# Study Guide: A Minibinder Against a VWA Domain-Containing Protein

The target is a VWA domain-containing protein from Clostridium perfringens, or possibly one domain of it. VWA domains are a widespread fold that often takes part in protein–protein contacts.

Target sequence: MDKRGKNEVPSISINLIIDKSGSMSAEGGGVSKLTLAKEAAMKALENLREVDEISVIAFDDTYDEVVPLQKVGDKEAIKELISGFQIRGGTSIYPALEQGYNMQMQSSAKIKHTIL

The binder is a minibinder of 70 residues.

Starting binder sequence: SYILFIIIVFTDDPAKVEELRKQAEEIAKEVEEEAKESGEEPVKATVPVFHDNFDEAPKAVAEARAEAAQ

Predicted structure:
Amino acid sequence: MDKRGKNEVPSISINLIIDKSGSMSAEGGGVSKLTLAKEAAMKALENLREVDEISVIAFDDTYDEVVPLQKVGDKEAIKELISGFQIRGGTSIYPALEQGYNMQMQSSAKIKHTIL
Amino acid sequence: SYILFIIIVFTDDPAKVEELRKQAEEIAKEVEEEAKESGEEPVKATVPVFHDNFDEAPKAVAEARAEAAQ
């Protein structure tokens, strides 16, 4: 009988909310701020396990679901989605935050509320 | 076990940071309260916001993962 007496690893649900408005094209040290944010997001992804969940929302005057909420699974596929989105004008934070919250709450719970 | 609920924000605008932090902290409280009331899996929610130190976000996730792997 296969018995697991070790502690169950808690699930991690991460929502990355990345500003892609035009100000993020500014460079520090020859690299745009958006590029730095994407690199940080990819390094954060490396710390997740296949069973964890991730979503990535980029926002400007609207929001884009760059990575719909999903198990990490294939990190390379997620990295390609993150690397591919581009800067646009405008910024709207609240819809992106609300959508990220809703997606994360749906992953593990049956009762969620949108606060925004 | 519990669920680590993490919202990580990358933006370069201090006004966006303050606004988002305030709203996300309220969301974090609601998530933790609902988990406590429901009796389902407990939730620990954190909302790190980065506006000019994006390279610190992977460290925050690594620390959360280390706690979760305990």
């Amino acid at each position: 009988m296969d018995k697991r007496g070790k502690n169950e690893v808690p699930s991690i649900s991460i929502n990355l909310i990345i500003d892609k408005s035009g100000s993020m094209s500014a460079e520090g040290g020859g690299v745009s701020k958006l590029t730095l944010a994407k690199e940080a997001a990819m390094k954060a992804l490396e710390n997740l396990r296949e069973v964890d969940e991730i979503s990535v929302i980029a926002f400007d005057d609207t929001y884009d679901e760059v990575v719909p909420l999903q198990k990490v699974g294939d990190k390379e596929a997620i990295k390609e989605l993150i690397s591919g989105f581009q800067i646009r004008g405008g910024t709207s934070i609240y819809p992106a935050l609300e959508q990220g919250y809703n997606m994360q709450m749906q992953s593990s719970a049956k009762i969620k509320h949108t606060i925004l | 076990s519990y669920i680590l609920f993490i919202i990580i924000v990358f933006t370069d605008d201090p006004a966006k940071v303050e606004e988002l932090r305030k709203q996300a902290e309220e969301i974090a409280k609601e998530v933790e309260e609902e988990a406590k009331e429901s009796g389902e899996e407990p939730v620990k929610a954190t909302v790190p916001v980065f506006h000019d130190n994006f390279d610190e976000a992977p460290k925050a996730v690594a620390e959360a993962r280390a706690e979760a792997a305990q």

Every structure and every effect on binding described here comes from a structure prediction model's scoring of the interface, not from an experiment.

In the starting model, the binder's strand 1 lies alongside a target strand. Leu4, Ile6, Ile8 and Phe10 of the binder form backbone hydrogen bonds with target residues between Ser11 and Asp19. Past the strand, the binder's Asp12 forms a salt bridge with the target's Lys33. Helix 1 runs over target residues such as Ile93 and Tyr101. Helix 2 places Phe54 against the target's Met24, Lys33, Leu36 and Ala37, and Pro58 against Ala40, Lys43 and Ala44.

## 1. I3N

Problem: Residue 3 lies near the start of the binder's strand 1. The mutation I3N replaces a greasy side chain with a polar one. Weaker or stronger: the modelled binder with I3N?

Solution: Stronger, by prediction, and the mutant becomes the parent. Ile3 makes only marginal contact with the target's Ser11, Ser13 and Ser108. Asn3 hydrogen-bonds to Ser11, both to its backbone and to its side chain. A polar side chain probably suits this serine-rich spot better, even though Tyr2 loses its packing on the target's Pro10.

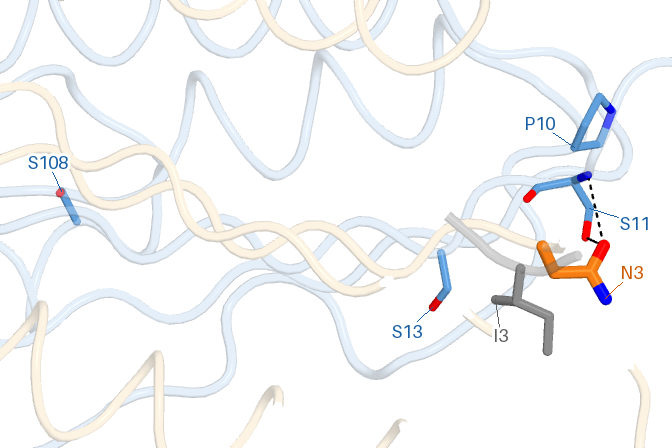
Close-up of I3N with the old side chain in gray, the new one in orange and the target's Pro10, Ser11, Ser13 and Ser108 in blue. These views use one predicted model apiece and draw its polar contacts as dashes; the text goes by what most predictions agree on, which may be fewer bonds.

## 2. A64K

Problem: Residue 64 is in helix 2 of the binder. The mutation A64K swaps a small side chain for a long, positively charged one. Is predicted binding lost with A64K?

Solution: Yes, predicted binding declines, and the parent stays. Neither Ala64 nor Lys64 holds a steady contact with the target. Elsewhere, the binder's Ile6 loses its packing on the target's Ile12, and Phe54 loses Lys33. The contacts do not show how a change at residue 64 would cause this.

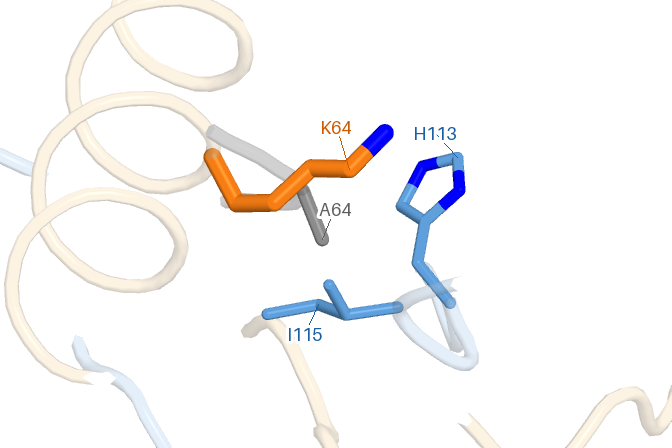
Close-up of A64K, with the old binder laid onto the new pose and the target's His113 and Ile115 drawn.

## 3. F54D/R65M

Problem: Both mutations fall in helix 2. F54D puts a negative charge in place of an aromatic ring, and R65M puts a greasy side chain in place of a positive charge. Is the modelled interaction with the target likely to be reinforced by F54D/R65M?

Solution: No, it is likely undermined, and severely; the parent stays. In the parent, Phe54 packs on the target's Met24, Lys33, Leu36 and Ala37, while Arg65 forms a salt bridge with the target's Asp52. The mutant has no reliable pose at either position. Asp is probably a poor replacement in Phe54's largely greasy surroundings, but the pair cannot show how the damage divides.

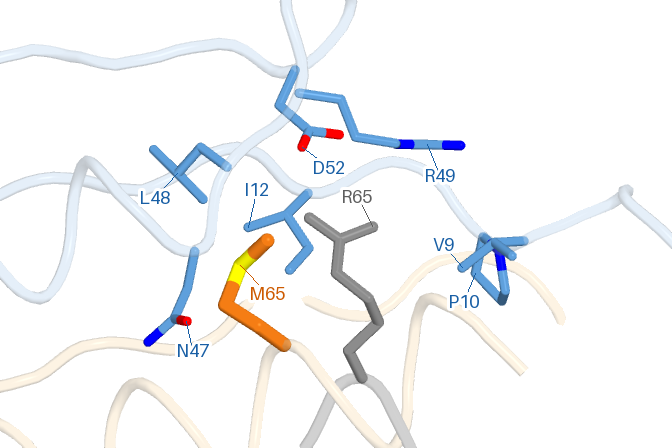
Close-up of R65M, with the variant laid onto the earlier design's pose and the target's Val9, Pro10, Ile12, Asn47, Leu48, Arg49 and Asp52 drawn.

## 4. I6L/V9I

Problem: Both residues sit in strand 1. I6L reshapes a greasy side chain, and V9I enlarges one. Weaker or stronger: the modelled binder with I6L/V9I?

Solution: Neither, by prediction; the mutant ranks about level and the parent stays. Leu6 keeps the backbone hydrogen bonds with the target's Ser13 and Asn15 but loses Ile6's packing on Ile12 and Ile14. Ile9 only grazes the target's Ile17, where Val9 packs. Keeping both side chains greasy may be why so little changes.

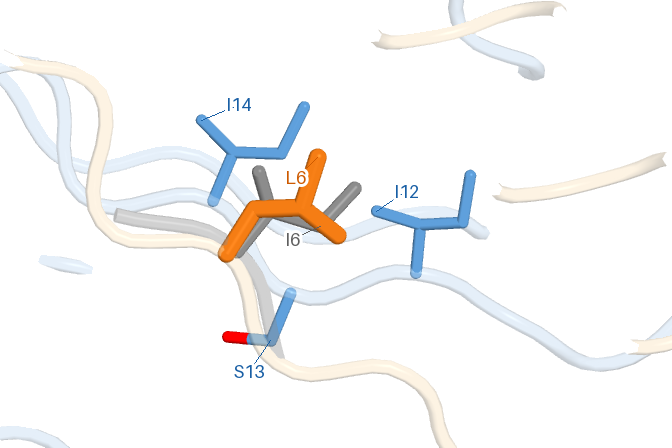
Close-up of I6L, with the old binder laid onto the new pose and the target's Ile12, Ser13 and Ile14 drawn.

## 5. I7H

Problem: Residue 7 is in the middle of strand 1. I7H trades a greasy side chain for a polar aromatic ring. Is predicted binding lost with I7H?

Solution: Yes, predicted binding declines sharply, and the parent stays. Ile7 packs on the target's Ile17. His7 instead hydrogen-bonds to Asn15 and Gln104 and packs on Asn15, Gly100 and Tyr101, and the whole pose shifts. The new polar contacts probably do not make up for the lost greasy one.

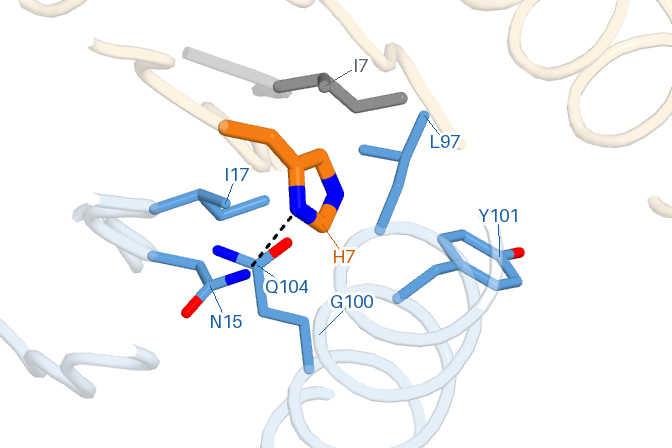
Close-up of I7H, with the old binder laid onto the new pose and the target's Asn15, Ile17, Leu97, Gly100, Tyr101 and Gln104 drawn.

## 6. I6T

Problem: Residue 6 in strand 1 changes again, this time by I6T, to a smaller and more polar side chain. Is the modelled interaction with the target likely to be reinforced by I6T?

Solution: No, it is likely undermined, by a wide margin, and the parent stays. Thr6 keeps the backbone hydrogen bonds with the target's Ser13 and Asn15 and still packs on Ile14, but contact with Ile12 is gone. Thr probably offers too little greasy surface here.

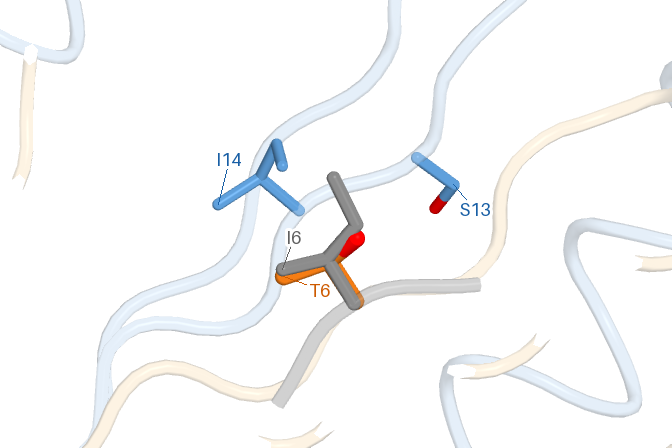
Close-up of I6T, with the old binder laid onto the new pose and the target's Ser13 and Ile14 drawn.

## 7. I6L/D12S

Problem: I6L returns in strand 1, now joined by D12S in the loop that follows it. D12S removes a negative charge. Weaker or stronger: the modelled binder with I6L/D12S?

Solution: Stronger, by prediction, and the mutant becomes the parent. Asp12 has a salt bridge with the target's Lys33 but also lies close to Asp19, which carries the same charge. Ser12 gives up the salt bridge, packs on Lys33 and hydrogen-bonds to Ser23, including its backbone. Leu6 packs on Ile12. Relief from the like charge may help, though this pair alone cannot assign the credit.

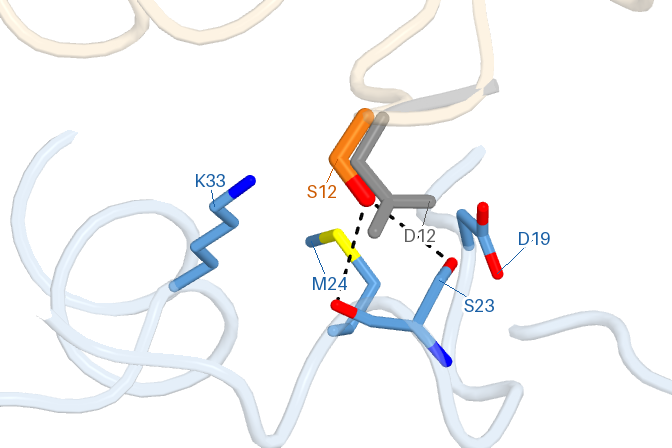
Close-up of D12S, with the old binder laid onto the new pose and the target's Asp19, Ser23, Met24 and Lys33 drawn.

## 8. V9P

Problem: V9P places a proline within strand 1. Is predicted binding lost with V9P?

Solution: Yes, predicted binding declines steeply, and the parent stays. Val9 barely reaches the target's Ile17, and Pro9 has no steady contact at all. The larger change is elsewhere: the pose shifts, and Asn3 and Leu4 lose their hydrogen bonds with the target's Ser11. Proline fits poorly in strands, which probably explains the disruption.

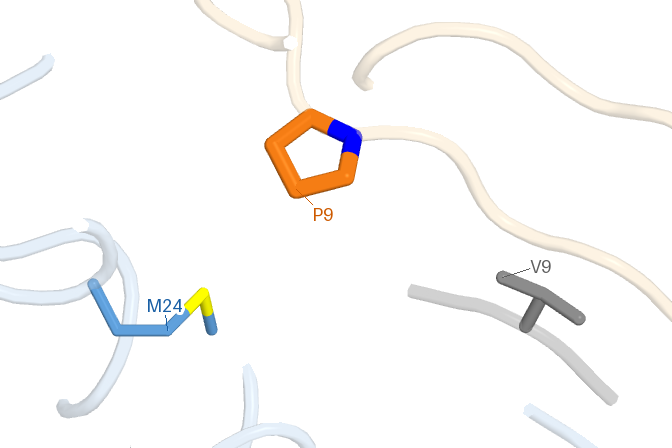
Close-up of V9P, with the old binder laid onto the new pose and the target's Met24 drawn.

## 9. I7M

Problem: I7M puts a longer, more flexible greasy side chain at residue 7 in strand 1. Is the modelled interaction with the target likely to be reinforced by I7M?

Solution: No, it is likely undermined, again heavily, and the parent stays. Met7 keeps Ile7's contact with the target's Ile17 and adds Asn15 and Gly100. Yet the pose shifts, and Asn3 loses its hydrogen bond to the backbone of Ser11. The longer side chain may simply fit less well than compact Ile.

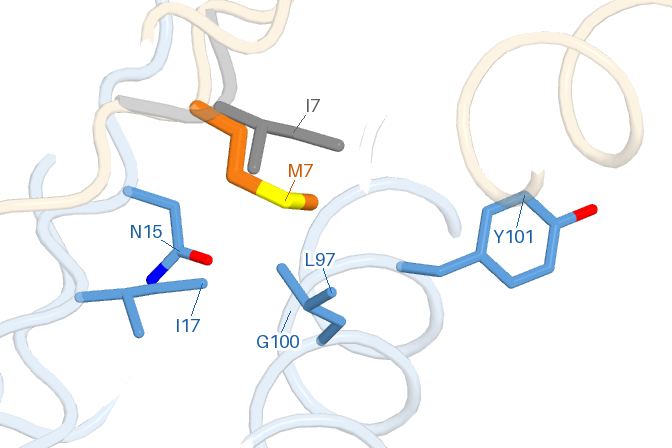
Close-up of I7M, with the target's Asn15, Ile17, Leu97, Gly100 and Tyr101 drawn.

## 10. P58A

Problem: Residue 58 is in helix 2, facing a target helix. P58A trims its side chain. Weaker or stronger: the modelled binder with P58A?

Solution: Much weaker, by prediction, and the parent stays. Pro58 packs on the target's Ala40, Lys43 and Ala44, whereas Ala58 keeps only Lys43. Ser12 also loses its hydrogen bonds to Ser23. The smaller side chain probably leaves this contact underfilled.

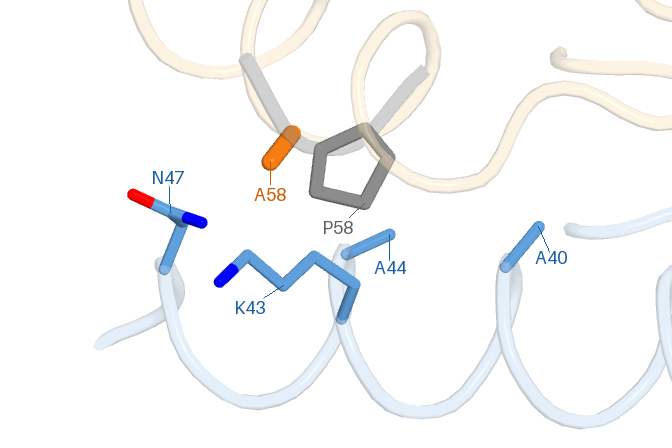
Close-up of P58A, with the target's Ala40, Lys43, Ala44 and Asn47 drawn.

## 11. S12D

Problem: S12D restores the original Asp in the loop after strand 1, while Leu6 stays in place. Is predicted binding lost with S12D?

Solution: Yes, predicted binding declines greatly, and the parent stays. Asp12 regains its salt bridge with the target's Lys33 and packs on Met24, but it is again close to Asp19 and loses the hydrogen bond to the backbone of Ser23. The like charge may cost more than the salt bridge returns. With Leu6 unchanged, this isolates a predicted benefit of Ser12.

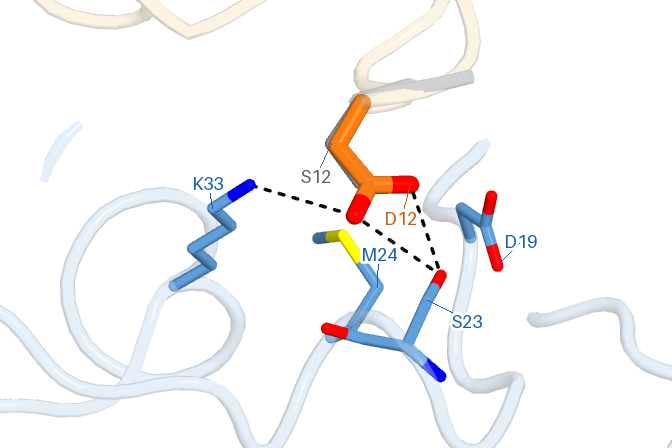
Close-up of S12D, with the target's Asp19, Ser23, Met24 and Lys33 drawn.

## 12. F54M

Problem: F54M, in helix 2, replaces an aromatic ring with a flexible greasy chain. Is the modelled interaction with the target likely to be reinforced by F54M?

Solution: No, it is likely undermined, and badly; the parent stays. Phe54 packs on the target's Met24, Lys33, Leu36 and Ala37, while Met54 has no trustworthy pose. Since Met is also greasy, the broad, rigid ring itself probably matters.

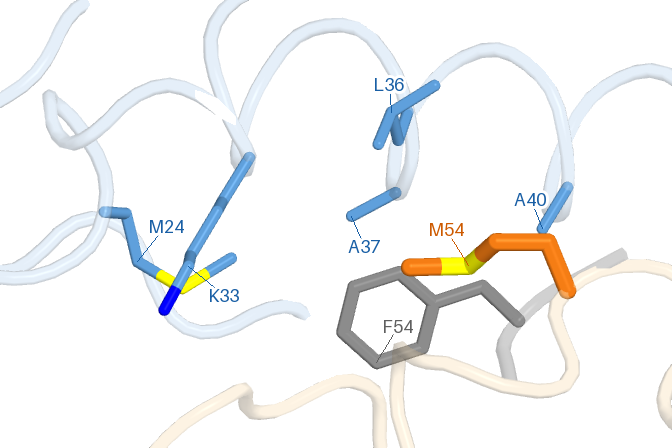
Close-up of F54M, with the target's Met24, Lys33, Leu36, Ala37 and Ala40 drawn.

## 13. F10L

Problem: Residue 10 lies near the end of strand 1. F10L exchanges an aromatic ring for a smaller greasy side chain. Weaker or stronger: the modelled binder with F10L?

Solution: Far weaker, by prediction, and the parent stays. Leu10 keeps the backbone hydrogen bonds with the target's Ile17 and Asp19 and still packs on Ile18 and Ala37. It loses Leu16 and Ala40, which Phe10 also covers. The smaller side chain probably cannot span the same surface.

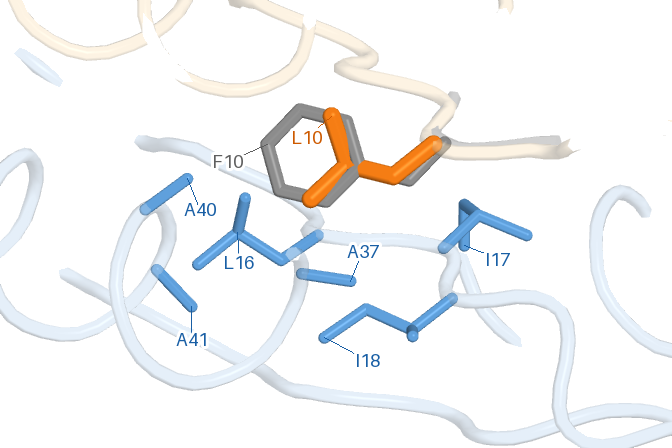
Close-up of F10L, with the target's Leu16, Ile17, Ile18, Ala37, Ala40 and Ala41 drawn.

## 14. N3S

Problem: N3S keeps residue 3 of strand 1 polar but shortens it. Is predicted binding lost with N3S?

Solution: Yes, predicted binding declines markedly, and the parent stays. Asn3 hydrogen-bonds to the target's Ser11, but Ser3 merely brushes against it, and the pose shifts. Being polar is apparently not enough; Ser is probably too short to replace Asn here.

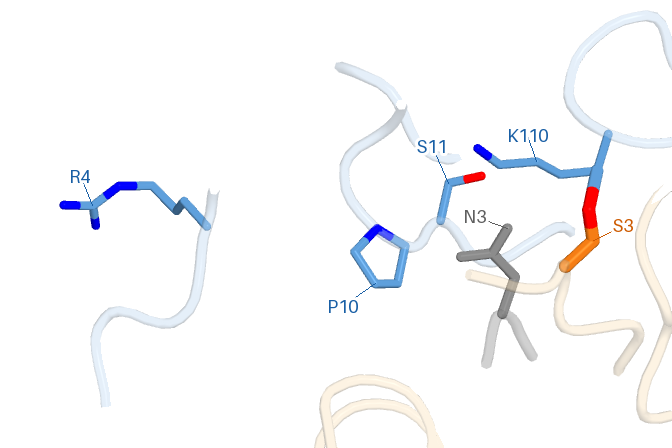
Close-up of N3S, with the target's Arg4, Pro10, Ser11 and Lys110 drawn.

## 15. D55N

Problem: Residue 55 is in helix 2, beside Phe54. D55N removes a negative charge with little change in size. Is the modelled interaction with the target likely to be reinforced by D55N?

Solution: No, it is likely undermined, and strongly; the parent stays. Both Asp55 and Asn55 make only a faint contact with the target's Ala40. Some contacts change in strand 1, including Phe10's loss of Leu16, but nothing at residue 55 accounts for so large a drop.

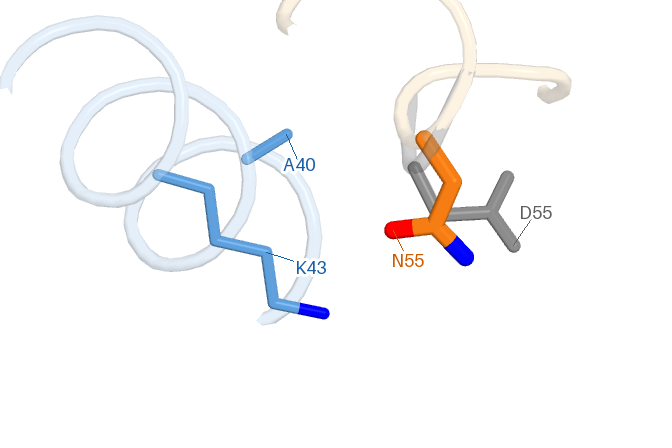
Close-up of D55N, with the target's Ala40 and Lys43 drawn.

## 16. V9I

Problem: V9I enlarges the greasy side chain at residue 9 of strand 1, this time without any other mutation. Weaker or stronger: the modelled binder with V9I?

Solution: Stronger, by prediction, and the mutant becomes the parent. Ile9 grazes the target's Ile17 just as Val9 does, so its own contact explains little. The gain appears in helix 1, where Leu20 now packs on Ile17. Extra greasy bulk nearby may favor that, though I6L/V9I brought no clear gain when Asp12 was present.

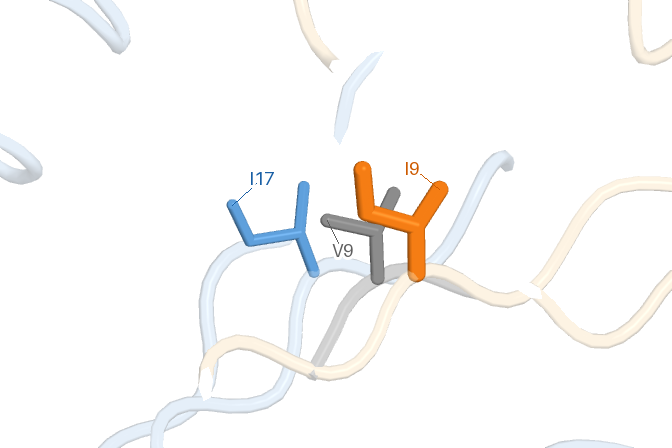
Close-up of V9I, with the target's Ile17 drawn.

## 17. I8R/F54V

Problem: I8R puts a long, charged side chain in strand 1, and F54V puts a small greasy one in helix 2. Is predicted binding lost with I8R/F54V?

Solution: Yes, predicted binding declines drastically, and the parent stays. Ile8 packs on the target's Leu16 and shares backbone hydrogen bonds with Asn15 and Ile17; Phe54 covers Met24, Lys33, Leu36 and Ala37. Neither new residue is placed with confidence. A charge beside Leu16 is probably unwelcome, but the share of each mutation remains unknown.

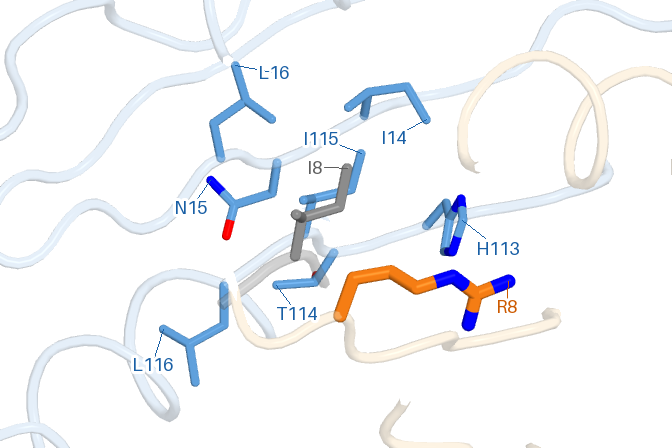
Close-up of I8R, with the target's Ile14, Asn15, Leu16, His113, Thr114, Ile115 and Leu116 drawn.

## 18. E30F

Problem: Residue 30 is in helix 1. E30F replaces a negative charge with a greasy aromatic ring. Is the modelled interaction with the target likely to be reinforced by E30F?

Solution: No, it is likely undermined, and deeply; the parent stays. Neither Glu30 nor Phe30 has a steady contact with the target. Leu20 loses its packing on Ile17, while Arg65 gains packing on Ile12. These contacts leave the size of the decline unexplained.

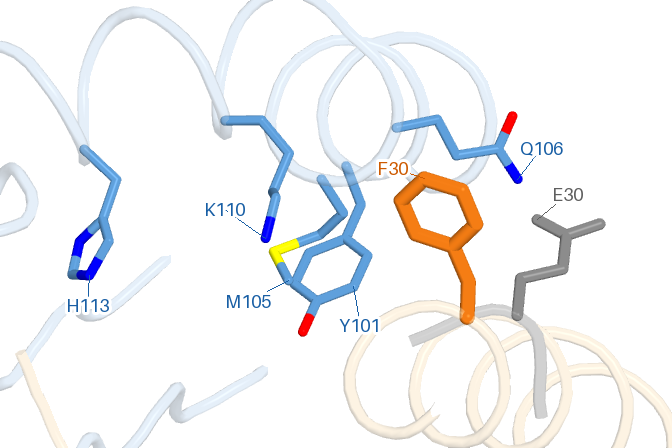
Close-up of E30F, with the target's Tyr101, Met105, Gln106, Lys110 and His113 drawn.

## 19. N3I

Problem: N3I returns the original Ile to residue 3 of strand 1, with the parent's other mutations kept. Weaker or stronger: the modelled binder with N3I?

Solution: Much weaker, by prediction, and the parent stays. Asn3's hydrogen bonds to the target's Ser11 disappear, and Ile3 barely meets Ser11 and Ser13. Leu20 also loses Ile17. As before, a greasy side chain probably makes poor use of polar Ser11.

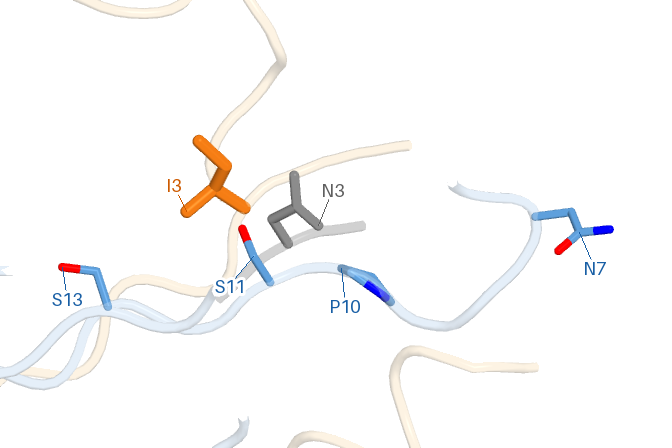
Close-up of N3I, with the target's Asn7, Pro10, Ser11 and Ser13 drawn.

## The overall best design

The last parent is the best design overall: the starting binder with I3N/I6L/D12S/V9I. It is predicted to bind far better than the start, though whether it really binds is unknown.

Final binder sequence: SYNLFLIIIFTSDPAKVEELRKQAEEIAKEVEEEAKESGEEPVKATVPVFHDNFDEAPKAVAEARAEAAQ

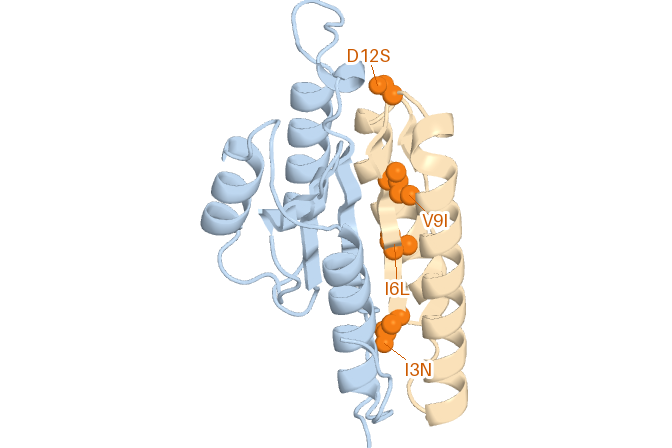
The whole final complex, with the target in pale blue, the binder in pale orange and the side chains that differ from the start as orange spheres.

## What this target wants from a binder

The predictions favor a strand that pairs with target residues 11 to 19 and carries a different kind of side chain at each position. Residue 3 favors Asn, which can hydrogen-bond to the target's Ser11; Ser and Ile both fare far worse. Residue 6 favors a greasy side chain over Thr, but Leu's own advantage over Ile is never isolated. Residue 7 favors Ile over His or Met, and residue 10 favors the broad ring of Phe over Leu. At residue 9, Ile helps in the later parent, while Pro is best avoided.

In the loop, residue 12 favors small, polar Ser near the target's Ser23. Asp wins a salt bridge with Lys33 but sits near Asp19, so a favorable charge pair should be weighed against its neighbors.

In helix 2, residue 54 favors Phe against the target's Met24, Lys33, Leu36 and Ala37, since Met alone fares far worse. Residue 58 favors Pro over the smaller Ala. Doubt remains about Ile8 and Arg65, which change only alongside Phe54.

Finally, positions with little or no target contact are not free to vary. Changes at residues 30, 55 and 64 all lower predicted binding for reasons the contacts do not reveal, so such sites call for caution too.